Antibody substitutions against a Zobellia DUF7079 protein

The target was a DUF7079 domain-containing protein from Zobellia: MKADKKKPKASLGKLPDGSWAGDKSQNVVLEQRLPIWQSISELYLDTELQPHDYHSITRTFLDSGLSLNELKAIDRYEVFPVLKANLINTLGEWRGFDETWLNEECTKHYLKRNKRWFRWKIRFYDYFLFSMRKDHWIEIENRMKDASN

The starting Fv, numbered sequentially along each chain, was: VH: EVQLQESGPSLVKPSQTLSLTCSVTGDSVTSKSWSWIRKFPGNKLEYMGYILKSGSTYYHPSLKSRISITRDTSKNQHYLQLSSVTTEDTATYYCANYTLYYWGEGTLVTVSA VL: DIVLTQSPATLSVTPGDSVSLSCRASQSVSFHLHWYQQKSHESPRLLIKYASLLLSGIPSRFSGSGSGTDFTLSINSVETEDFGMYFCQQDYTENTTFGGGTKLEIK

Modelled complex:
């Protein structure tokens, strides 16, 4: 029975047979994470984001149905561990991160995101580095508040 | 479950204002953001604009001098007004939510003398 | 405006065939490309968001791929209820645009 349904991706409702998509399994959550990870990764690029970049990131976040606090937690525990080196390198990536690589690395951190030693370590590093993307988050927060709560 | 239904005249004369209503059930009109889209003869879809939860609006540049999107919380409806119509505005008009996941049934509006 | 060019304009197949529909953007839309189905006298129905994420309730025979400028919607083993129009749509910018559509019809 599980078969499959070719990795249903939505967390938004029931399948035609009356069951919930993915039964809230990790696979369903991971598929929903992909556009979120890609959008968050733009906050780590060594280039100035334009209004259309903030627009597309904001629409992705609104479409996810996740709260701002949940989105910031995904940033801190799933994306930041992968990309924090790009915040401090003088030759950081400015054109975009490889999608397959990013998804694989963020998946690894997603799987350990609730381990206490990991969370404490990541909060320590992010305490010193969050300021490098703080202004991006302020802009996104303002746009999300304007569009939907 | 959100449901959307367009209503309004099916025939409008050139130079008049086209007024359409979208009735929302299953959610509050002020808790979400809403879009209007139209489909021309020949299957060309055009995004017309949106109204955000905050009340702020965006209009397609080609329409911004003629278009208005508003809402009425007491009736749980939002509205499209398009002024100074021509026969080129003949289309099926759809209301939808902001991210275009939920669509109304659409209403055909013909502009002719 | 970002122009989305869909090909072919019409695709005639018999039930059971597998098909691919193309959408090409005039400039990169990253992964912000979505697919809709519209049958006669119905409103558009969202099938796939973000190039590849199949919505709940959509049959698993549908799948999507691509990023940047080149995107594909695939239907494995077309069924009779699949005939109709298919549109791609980008919302990378505030000026959302749609492709011209591909008509999937019975041969």

Every structure and change in binding described here was predicted, and none was measured.

The first step, heavy-chain L52Y, sent predicted affinity sharply down. The leucine had rested against target D146 and A147, near the C-terminus. The variant could not be placed reliably, so crowding by the larger ring was only a possible cause.

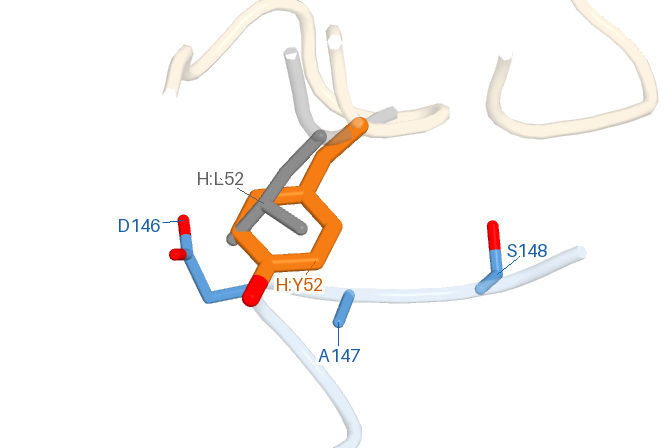
Heavy-chain L52Y by target D146, A147 and S148, with the old side chain gray, the new one orange and target residues blue. Each close-up shows one of several predicted models, with close polar atoms joined by dashes; some don't hold up in repeat predictions, and the text doesn't count them.

With light-chain K49A, computed binding dropped steeply. This framework lysine had formed a salt bridge with target D63, which alanine cannot do. No dependable complex emerged, suggesting that the charge pair mattered.

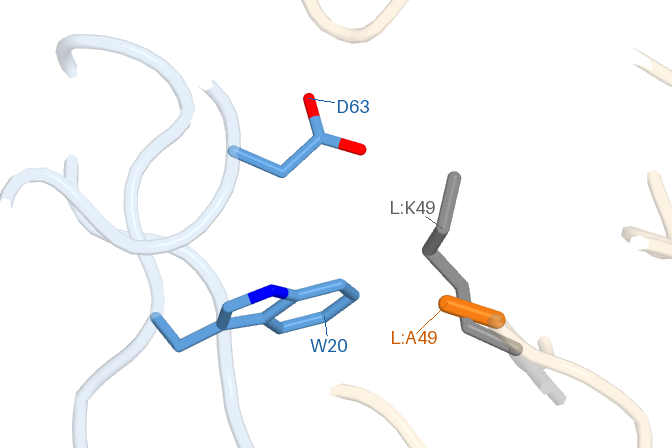
Light-chain K49A with target W20 and D63.

Heavy-chain Y98E greatly underperformed in silico. The tyrosine had lain against target R59 and L62, with its backbone hydrogen-bonded to R59. Glutamate might have paired with the arginine, but its binding mode was uncertain.

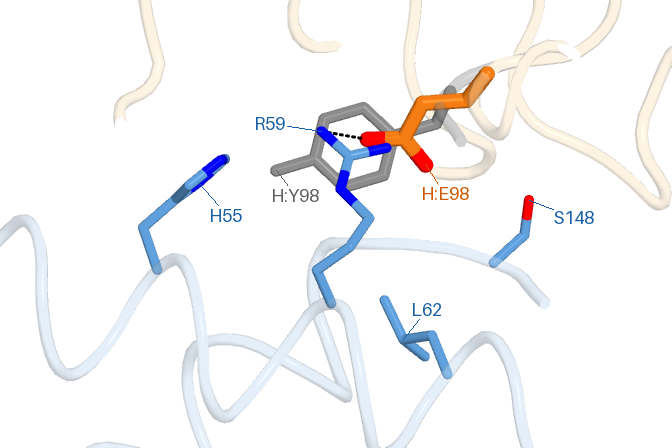
Heavy-chain Y98E with target H55, R59 and L62.

The heavy-chain pair L52V/S54H caused a large fall in predicted affinity. Both original residues had touched target D146, the serine through several hydrogen bonds. The variant had no trustworthy placement, and the two effects could not be separated.

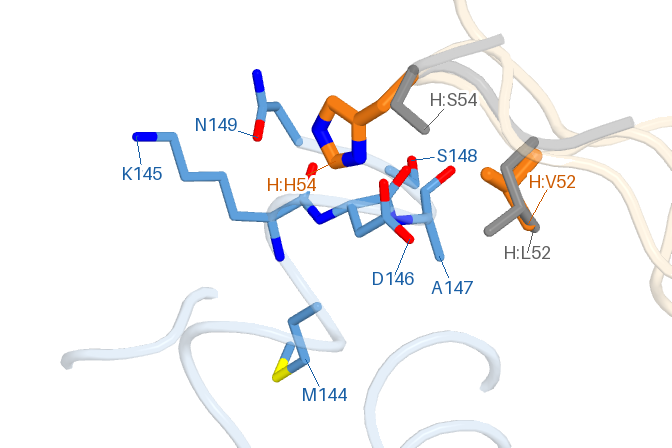
Heavy-chain L52V/S54H, laid onto the earlier pose, with target M144 through N149.

Predicted affinity fell heavily with heavy-chain Y98I. The complex was again poorly defined, suggesting that a hydrophobic side chain alone could not replace the tyrosine ring against target R59 and L62.

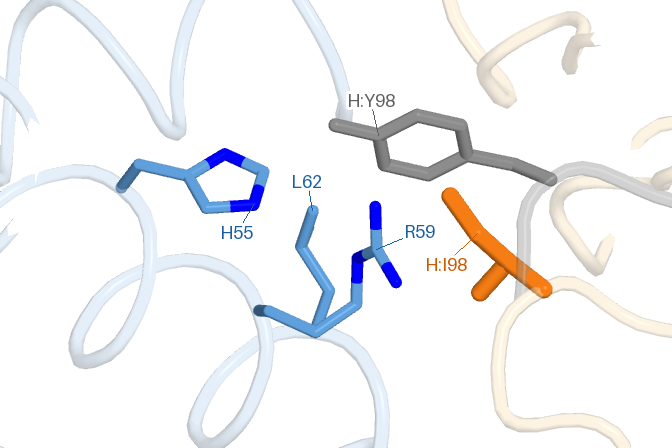
Heavy-chain Y98I with target H55, R59 and L62.

Light-chain Y50I/L54D left computed binding about level, and the parent sequence stayed. Isoleucine kept the tyrosine's packing against target P35, T60 and D63 but lost the hydrogen bond to D63. Position 54, previously without a stable contact, gained a salt bridge to target K24 and a hydrogen bond to Q32. The antibody also shifted, rearranging heavy-chain contacts around target D146, so gains and losses may have cancelled.

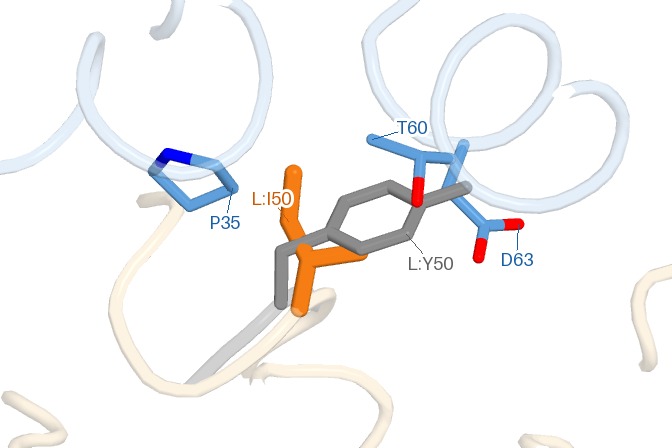
Light-chain Y50I with target P35, T60 and D63, the old binder laid onto the new pose.

Light-chain L53I raised predicted affinity and entered the parent sequence. Both isomers sat against target E31 and P35, while heavy-chain T99 lost its packing against target D63. Isoleucine may have fitted the helix surface better, but the contacts did not explain the gain.

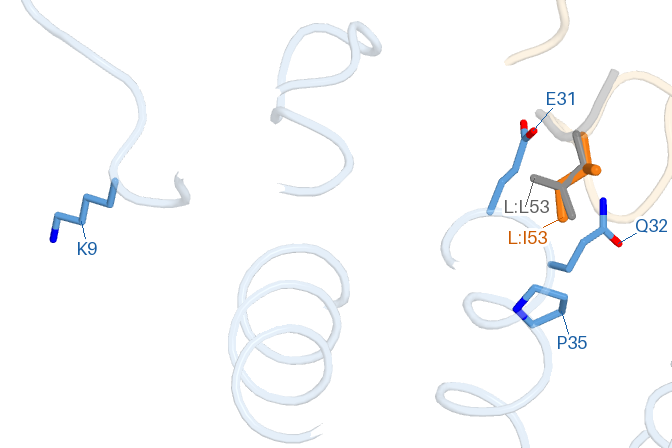
Light-chain L53I with target E31, Q32 and P35.

Computed binding went down with heavy-chain S33L. A hydrogen bond to the backbone of target S148 gave way to packing against A147, and heavy-chain S54 lost a bond to the target D146 backbone. A small hydroxyl seemed better suited to this tail than hydrophobic bulk.

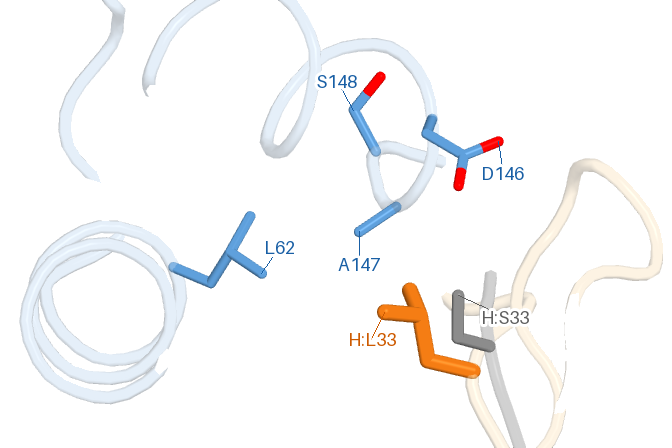
Heavy-chain S33L with target D146, A147 and S148.

Heavy-chain L52V, this time alone, decreased predicted affinity. Valine still reached target D146 and A147, but neighbouring heavy-chain S54 lost packing and a hydrogen bond with D146. Together with the tyrosine result, this suggested a site matched to leucine's size and shape.

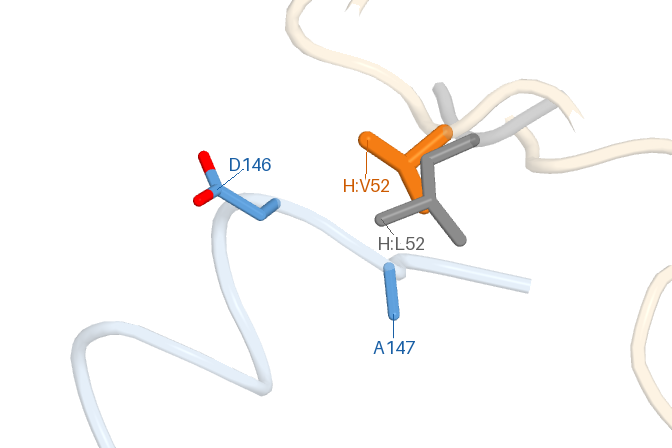
Heavy-chain L52V with target D146 and A147.

Combining heavy-chain S54N with light-chain K49S brought computed binding far down. Asparagine, like serine, hydrogen-bonded to target D146, but light-chain S49 only grazed target K14. The salt bridge to target D63 vanished, and light-chain D91 now lay near that like charge. Given K49A, losing the lysine was the likelier cause, though this step did not isolate it.

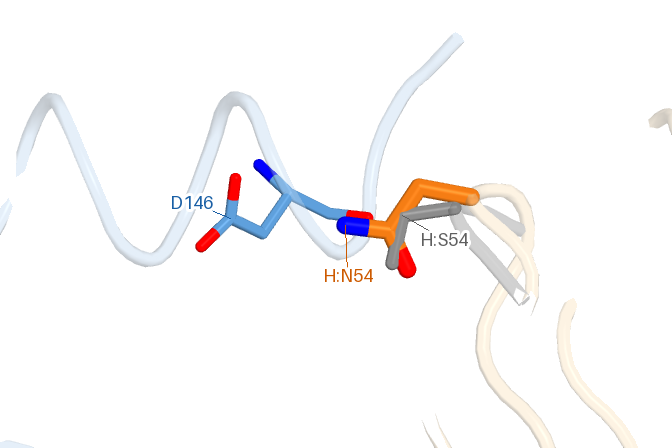
Heavy-chain S54N with target D146, the old binder laid onto the new pose.

Heavy-chain Y98R underperformed the parent sequence by a wide margin in silico. No reliable structure was available to show whether target R59 repelled the new charge. Acidic, aliphatic and basic replacements had all fared badly, pointing to a need for tyrosine's ring.

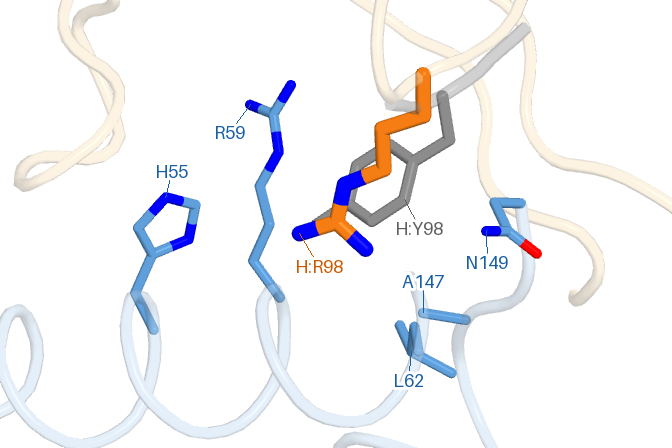
Heavy-chain Y98R with target R59, L62 and N149.

Predicted affinity rose with light-chain E94P, which was carried forward. Proline met target H55 as glutamate had, while light-chain T93 lost a backbone hydrogen bond to that histidine and heavy-chain S54 lost a bond to target D146. These contacts did not account for the rise; proline may have held CDR-L3 in a favorable shape.

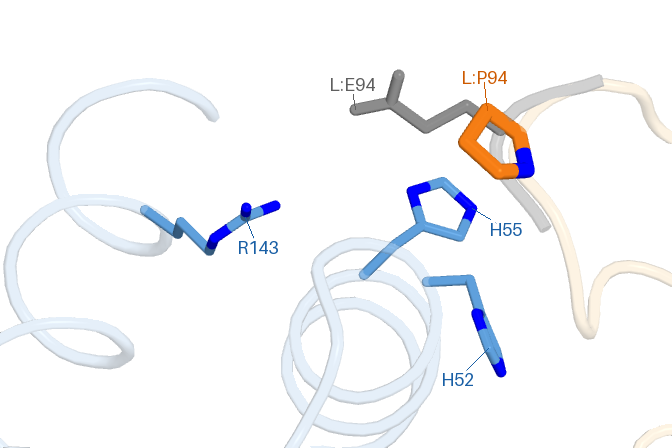
Light-chain E94P with target H52, H55 and R143.

Light-chain P94I sharply decreased predicted affinity. Contact with target H55 persisted, leaving no visible cause. Since isoleucine is also uncharged, proline's advantage over glutamate probably involved its constrained backbone rather than charge removal alone.

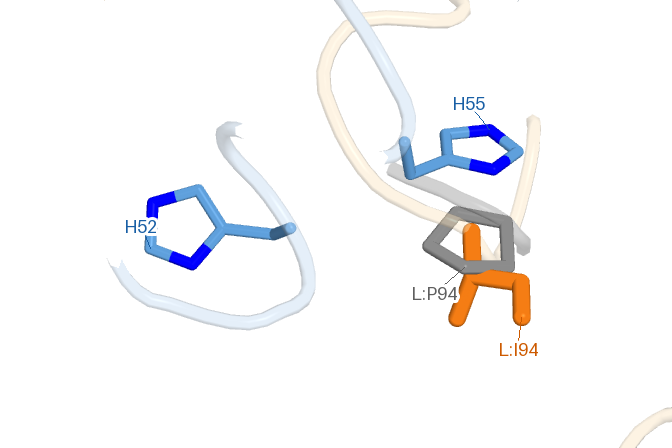
Light-chain P94I with target H52 and H55.

The light-chain substitutions S52V/L54G lowered computed binding. Serine's hydrogen bond to target K14 became one from valine's backbone, while position 54 still only brushed target E31. Either the missing hydroxyl or glycine's flexibility could have been responsible.

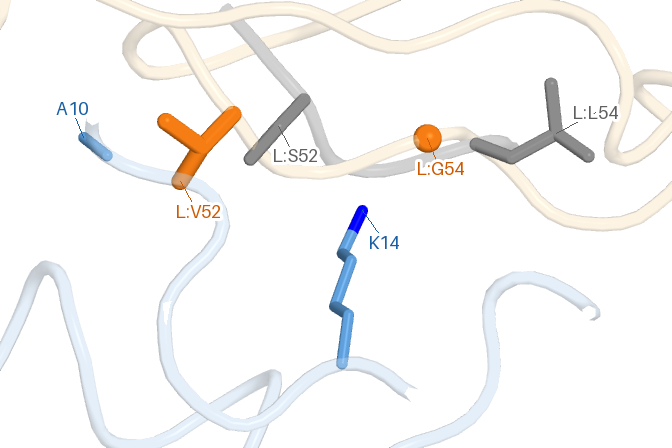
Light-chain S52V/L54G with target A10 and K14.

After heavy-chain K53S, predicted affinity was essentially unchanged, and the parent sequence kept its lysine. Serine preserved the backbone hydrogen bond with target D146 and the packing against A147 and S148, so the long charged side chain seemed dispensable.

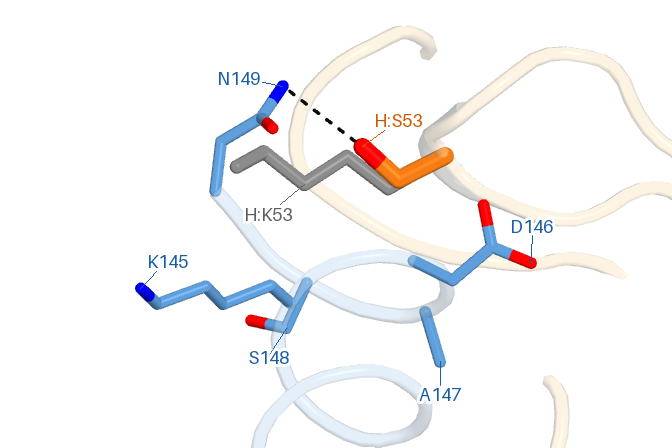
Heavy-chain K53S with target K145 through N149.

Heavy-chain L100I/Y101K outperformed the parent sequence in silico, and both substitutions were kept. Neither original residue had touched the target consistently; I100 now skimmed target R59, while K101 still had no lasting contact. Heavy-chain K32 gained a hydrogen bond to the backbone of target N149, suggesting an indirect effect that could not be assigned to either substitution.

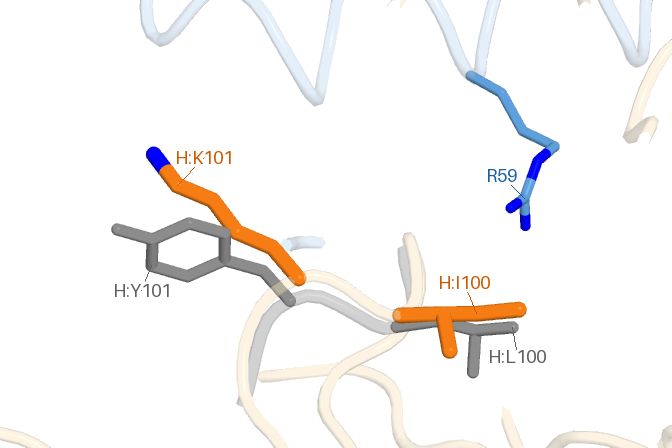
Heavy-chain L100I/Y101K with target R59.

With heavy-chain K32H, predicted affinity fell. Lysine had lain along target S148 and N149 and bonded to the N149 backbone, whereas histidine hardly reached N149. Heavy-chain T99 also lost its backbone bond to that residue. Lysine's reach and charge plausibly suited the target's C-terminus.

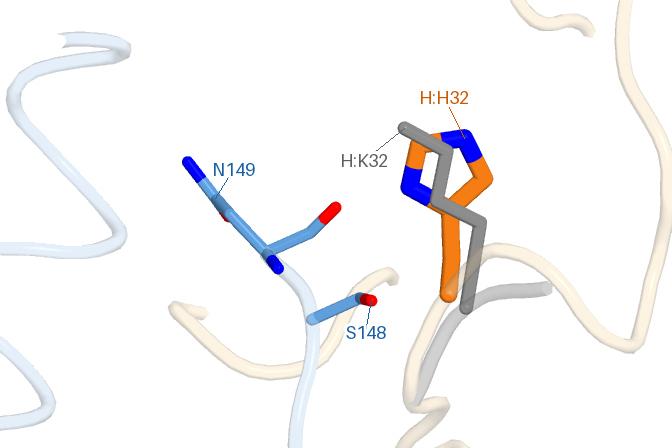
Heavy-chain K32H with target S148 and N149.

The best design carried light-chain L53I/E94P and heavy-chain L100I/Y101K. Its predicted affinity was far above that of the start, and its interface was modelled with confidence.

Its sequence was: VH: EVQLQESGPSLVKPSQTLSLTCSVTGDSVTSKSWSWIRKFPGNKLEYMGYILKSGSTYYHPSLKSRISITRDTSKNQHYLQLSSVTTEDTATYYCANYTIKYWGEGTLVTVSA VL: DIVLTQSPATLSVTPGDSVSLSCRASQSVSFHLHWYQQKSHESPRLLIKYASILLSGIPSRFSGSGSGTDFTLSINSVETEDFGMYFCQQDYTPNTTFGGGTKLEIK

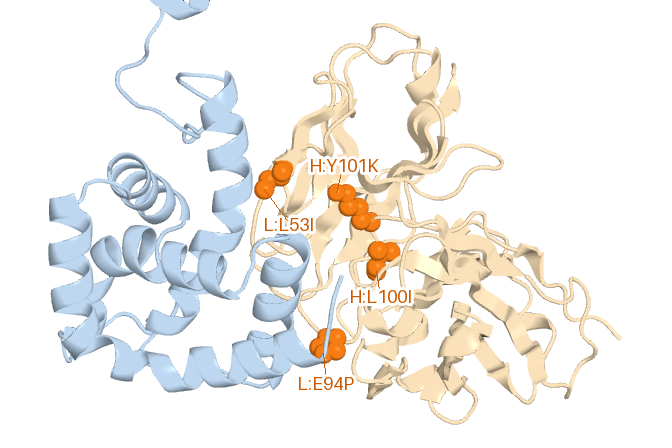
The whole final complex, with the target pale blue, the binder pale orange and side chains that differ from the start as orange spheres.

The predictions favored a binder that held both the target's helices and its C-terminal tail. On the helices, this meant a positive light-chain K49 opposite target D63 and an aromatic heavy-chain Y98 against target R59 and L62. Light-chain D91 also paired with target R59, though it was never varied. Isoleucine was preferred at light-chain 53, over target E31 and P35, and proline at light-chain 94, beside target H55. Along the tail, the predictions favored a long basic K32, a small polar S33 and leucine at 52 in the heavy chain, with the backbones of 53 and 54 bonding to target D146. Heavy-chain I100 and K101 were supported only as a pair. The changes to avoid, on these predictions, were removing light-chain K49, exchanging light-chain P94 for isoleucine, replacing heavy-chain Y98, resizing heavy-chain L52, and giving up the hydrogen bonds from heavy-chain K32 and S33 to the tail.